The target was an MmpS family membrane protein from Micromonosporaceae, possibly a single domain of it: MKRVMATVLIGATVLLSGACGSGDGGKHGEITYEVSGESGATADVTRVLPPEEGGNSSVTFAAQKLPLSQNARISKGTFEVRATASKGAATCRIVVDGKEADKRTGAPGKEVTCKATVAES

The starting binder was a nanobody, numbered sequentially along its chain: QVQLQESGGGLVQAGGSLRLSCAASERTFSTYSIGWFRQAPGREREFLAQITSDGENKYYAESVKDRTTISRDNAKNTVYLEMNNLNADDTGIYFCAAIRRPFKFSSSSYDYWGQGTQVTVSS

All structures and binding outcomes described here were computed predictions, not measurements.

The first variant carried K58Y in CDR2, where binder Lys58 formed a backbone-to-backbone hydrogen bond with target Ala62. There was reason to expect that the swap made binding much weaker, and it was dropped. The variant could not be placed reliably on the target. Tyrosine can form the same backbone bond, so that contact did not explain the loss.

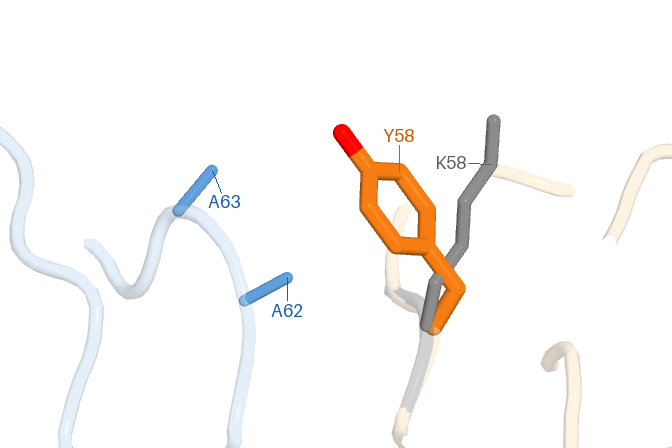
K58Y overlaid on the parent pose, with the old side chain in gray, the new one in orange, and target Ala62 and Ala63 in blue. In every panel, a dashed line is a polar contact in that particular model; the description keeps to bonds found in a majority of the models.

K104Y replaced a CDR3 lysine that only grazed target Glu53. Given this swap, the binder was predicted to bind far worse, and Lys104 stayed. No dependable pose emerged. Lost attraction to the glutamate may have contributed, although so faint a contact was thin evidence.

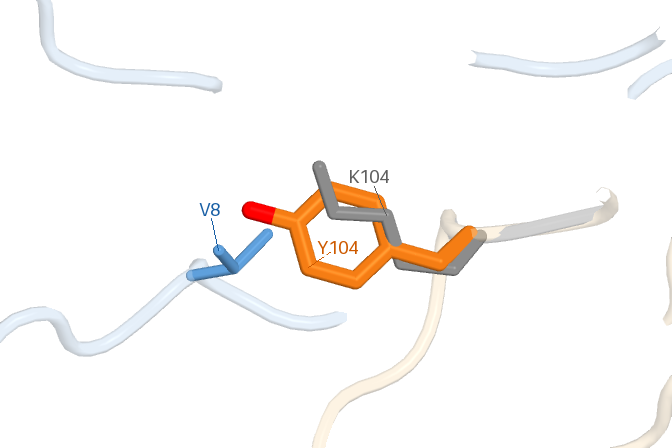
K104Y overlaid on the parent pose, with target Val8.

S53T in CDR2 and R101S in CDR3 together changed residues with no persistent target contact. Checked in silico, the pair looked like a large downgrade and was discarded. The binding position became uncertain, the contacts offered no reason, and neither swap could be singled out.

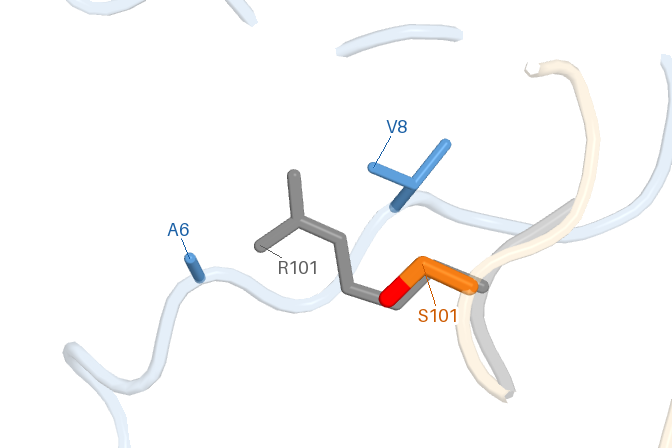
R101S overlaid on the parent pose, with target Ala6 and Val8.

N57D altered a CDR2 asparagine that hydrogen-bonded to target Gln64. There was reason to expect stronger binding, and this variant became the parent sequence for subsequent swaps. Binder Asp57 kept the bond to Gln64. Aspartate is about the size of asparagine, and its charged carboxylate may have been a better acceptor for the glutamine amide.

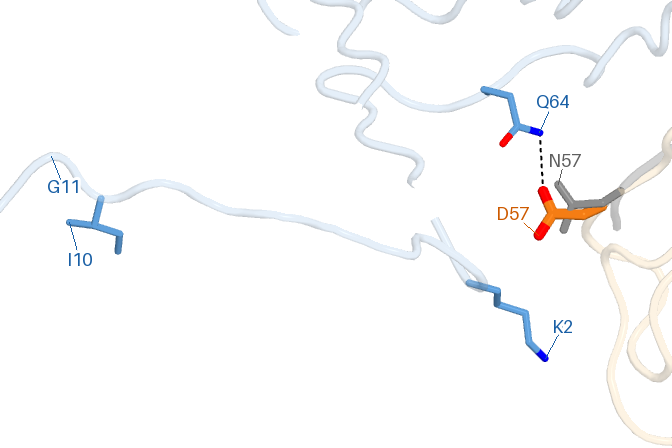
N57D with target Lys2, Ile10, Gly11 and Gln64.

The next variant combined D57T with F103L. Binder Asp57 bonded to target Gln64, while Phe103 in CDR3 lay against target Phe61 and Gln70. With both swaps, the binder was expected to bind far worse, so the parent sequence stood. The complex could not be modelled with confidence, and losing the carboxylate, the aromatic ring or both could have been responsible.

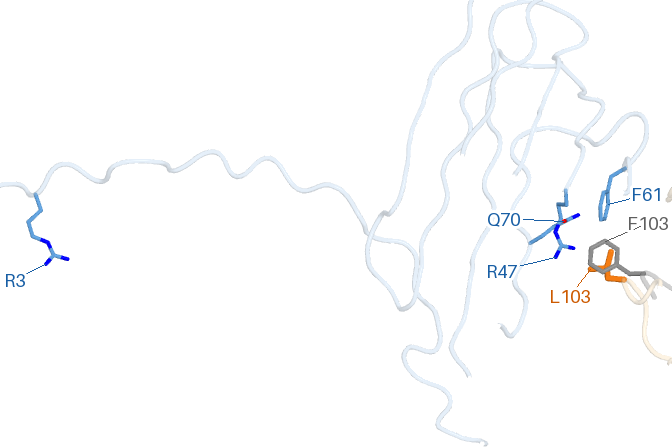
F103L with target Arg3, Arg47, Phe61 and Gln70.

D57N and R101N restored the original partner of target Gln64 and replaced binder Arg101, which had no lasting target contact. In silico, the combination looked like a severe downgrade and was set aside. It gave no reliable pose. The reversal presumably surrendered the earlier gain, but the starting binder had formed an interface with Asn57, suggesting that R101N also did harm.

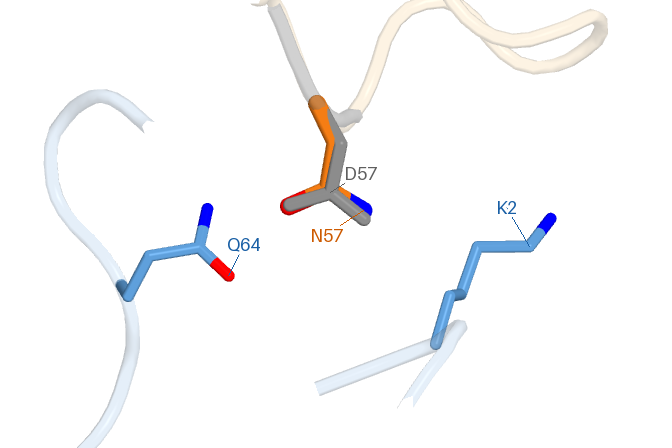
D57N overlaid on the parent pose, with target Lys2 and Gln64.

R101W changed the same noncontacting arginine on its own. There was reason to expect much weaker binding, and Arg101 was retained. No clear binding position was found. Every variant lacking this arginine had fared badly, so it may have supported the shape of CDR3, a role that target contacts would not reveal.

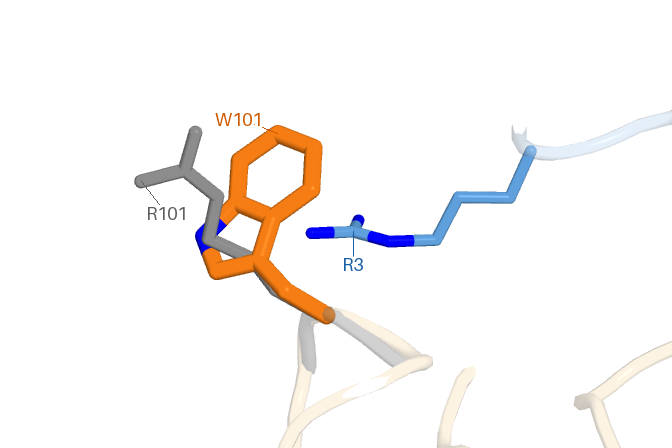
R101W overlaid on the parent pose, with target Arg3.

P102R and S106R placed two arginines in CDR3, where Pro102 had no stable target contact and Ser106 only brushed target Glu53. Given both swaps, the binder was predicted to bind better, and both entered the parent sequence. Arg102 made no lasting contact, whereas Arg106 hydrogen-bonded to the backbone of target Glu52 and rested against Glu53 and Gly54. A long, positive side chain plausibly suited this acidic patch, although neither swap was tested alone.

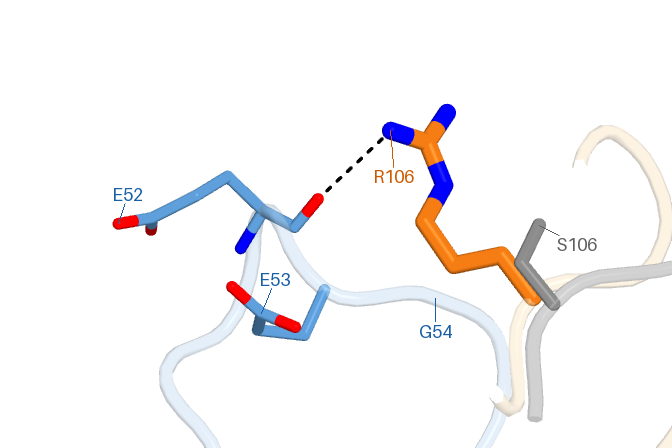
S106R with target Glu52, Glu53 and Gly54.

R106E reversed the charge of the binder residue touching target Glu52, Glu53 and Gly54. Checked computationally, it looked like a major downgrade and was rejected. The variant had no trustworthy pose. Glutamate could not donate the arginine's side-chain hydrogen bond and was probably repelled by the target glutamates.

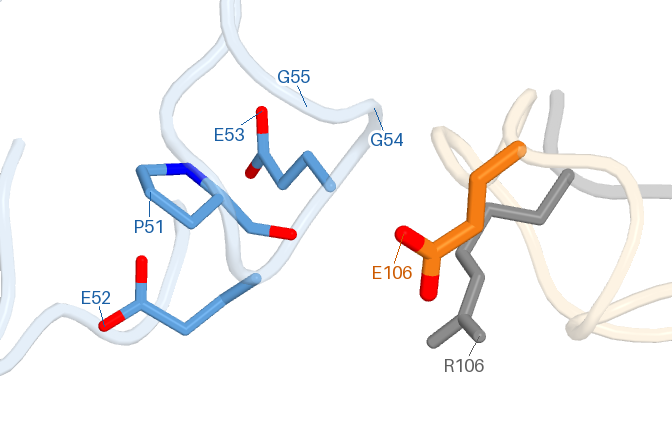
R106E with target Pro51, Glu52, Glu53, Gly54 and Gly55.

Y59M replaced a CDR2 tyrosine that rested on target Phe61. There was reason to expect that it strengthened binding, and it joined the parent sequence. Binder Met59 reached both Val59 and Phe61 of the target, although binder Glu62 lost contact with target Thr46. The flexible, nonpolar methionine may have fitted this hydrophobic strand surface better than a rigid ring.

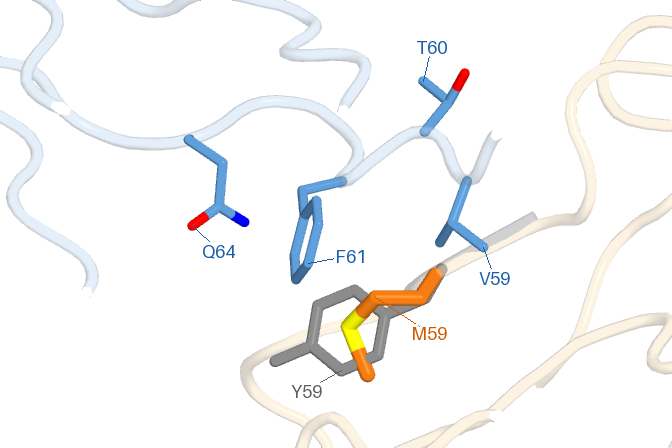
Y59M with target Val59, Thr60, Phe61 and Gln64.

R106F exchanged the binder arginine that now lay against target Glu52 and Glu53 and bonded to the Glu52 backbone. With this swap, the binder was expected to bind worse, and Arg106 remained. Phe106 touched target Glu53 and Gly54 but formed no hydrogen bond. Bulk alone apparently could not substitute for a positively charged donor.

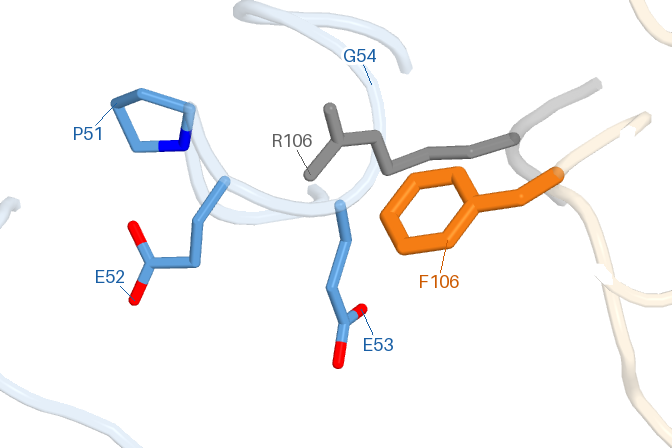
R106F with target Pro51, Glu52, Glu53 and Gly54.

D57K was paired with F105L. Binder Asp57 bonded to target Gln64, and Phe105 in CDR3 sat against target Leu49, Val59 and Phe61. In silico, the pair looked like a large downgrade and was not kept. Lys57 only skimmed target Gln64 and Lys65, while Leu105 held Leu49 and Val59 but lost Phe61. Binder Glu62 regained target Thr46. Either the missing hydrogen bond or the reduced hydrophobic coverage could have accounted for the decline.

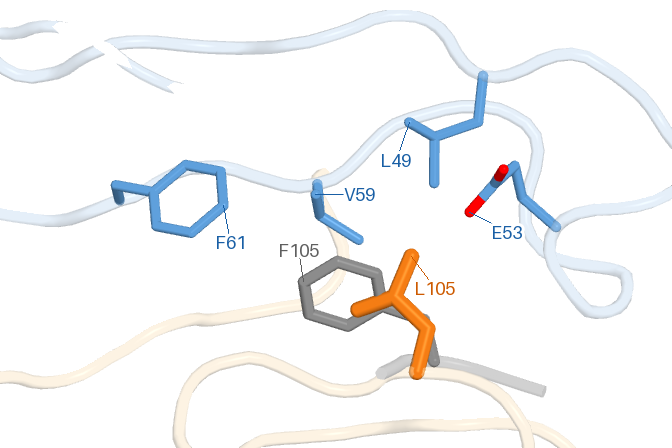
F105L with target Leu49, Glu53, Val59 and Phe61.

F105Y added a hydroxyl to the binder ring that contacted target Leu49, Val59 and Phe61. There was reason to expect weaker binding, so Phe105 was preserved. Like leucine, tyrosine kept Leu49 and Val59 but lost Phe61. This suggested that spanning the patch depended on both the size and the nonpolar character of phenylalanine.

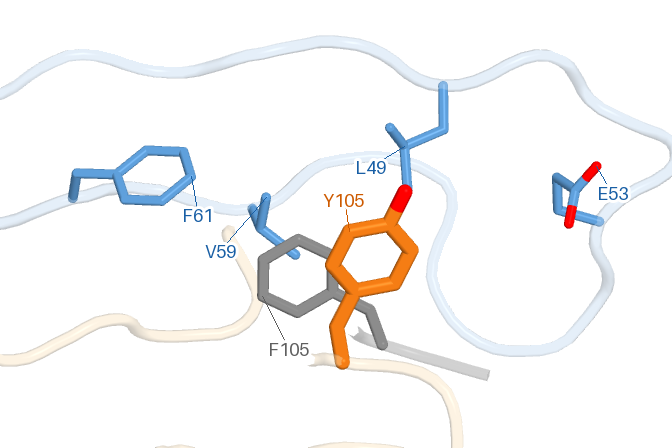
F105Y with target Leu49, Glu53, Val59 and Phe61.

F103V shortened another CDR3 side chain that leaned on target Phe61. Given this swap, the binder was predicted to bind about as well as before, and the parent sequence was left unchanged. Val103 scarcely reached Phe61, while binder Glu62 recovered its contact with target Thr46. The ring at position 103 therefore seemed to contribute little in this background.

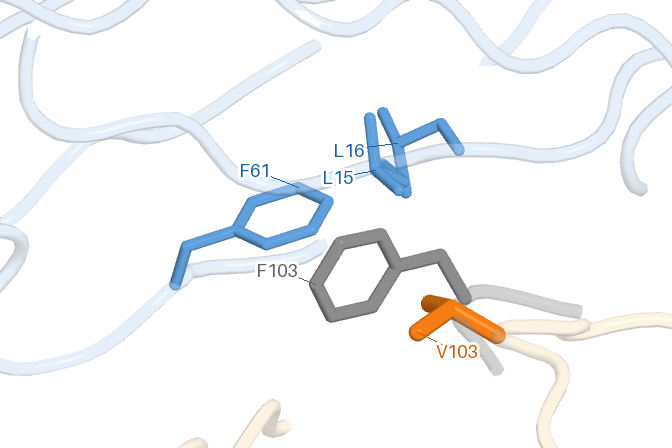
F103V with target Leu15, Leu16 and Phe61, the parent binder overlaid on the variant's pose.

K58E and R106K changed binder Lys58, whose backbone paired with target Ala62, and binder Arg106, which engaged target Glu52 and Glu53. Checked in silico, they looked like a steep downgrade, and neither was adopted. No convincing pose was obtained. Position 58 may again have been sensitive to replacement, or lysine may have lacked arginine's reach and bonding geometry at 106. The variant did not separate these possibilities.

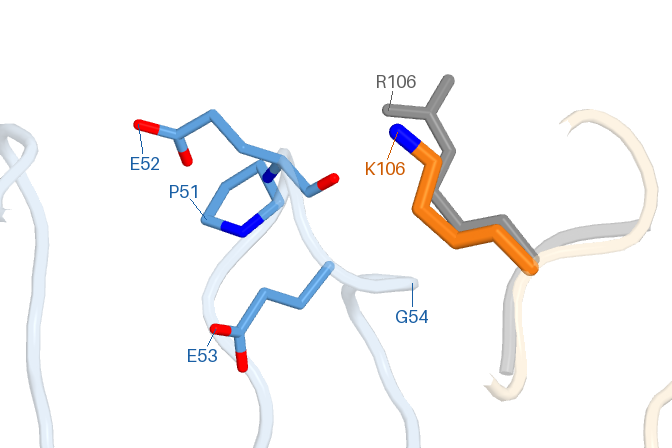
R106K overlaid on the parent pose, with target Pro51, Glu52, Glu53 and Gly54.

The best design carried N57D, Y59M, P102R and S106R. It had a confidently modelled interface and was predicted to bind far better than the starting nanobody.

Its sequence was: QVQLQESGGGLVQAGGSLRLSCAASERTFSTYSIGWFRQAPGREREFLAQITSDGEDKMYAESVKDRTTISRDNAKNTVYLEMNNLNADDTGIYFCAAIRRRFKFRSSSYDYWGQGTQVTVSS

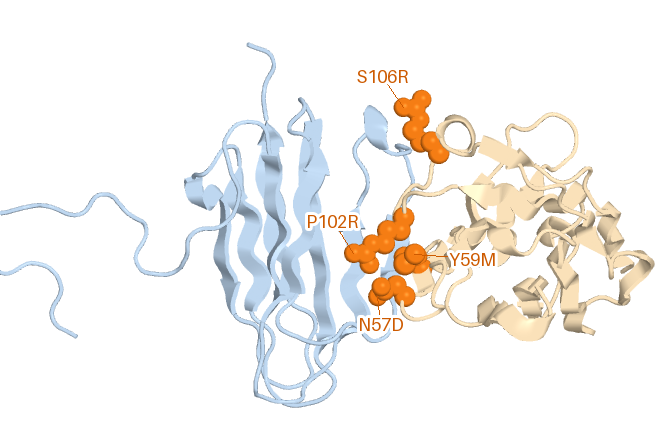
The final complex, with the target in pale blue, the binder in pale orange and the side chains that differ from the start as orange spheres.

Overall, the predictions favored a binder that paired with the target's strand edge, with the backbones of binder Lys58, Tyr60 and Glu62 bonding to target Ala62, Thr60 and Ser58, respectively. Binder Glu62 also formed a salt bridge with target Arg82, and binder Phe47 and Lys65 rested on target Val59 and Thr60, although these framework positions were never varied. Over the target's hydrophobic patch of Leu49, Val59 and Phe61, the preferred binder residues were methionine at 59 and phenylalanine at 105, while position 103 tolerated the smaller valine. The favored polar contacts were binder Asp57 with target Gln64 and binder Arg106 with the acidic target pair Glu52 and Glu53.

The predictions argued against glutamate or phenylalanine at binder position 106, tyrosine at 105, and tyrosine in place of Lys58 or Lys104. Threonine or lysine at 57 and leucine at 105 were also suspect, though tested only alongside other swaps. Keeping binder Arg101 was favored as well, even though it made no lasting contact with the target.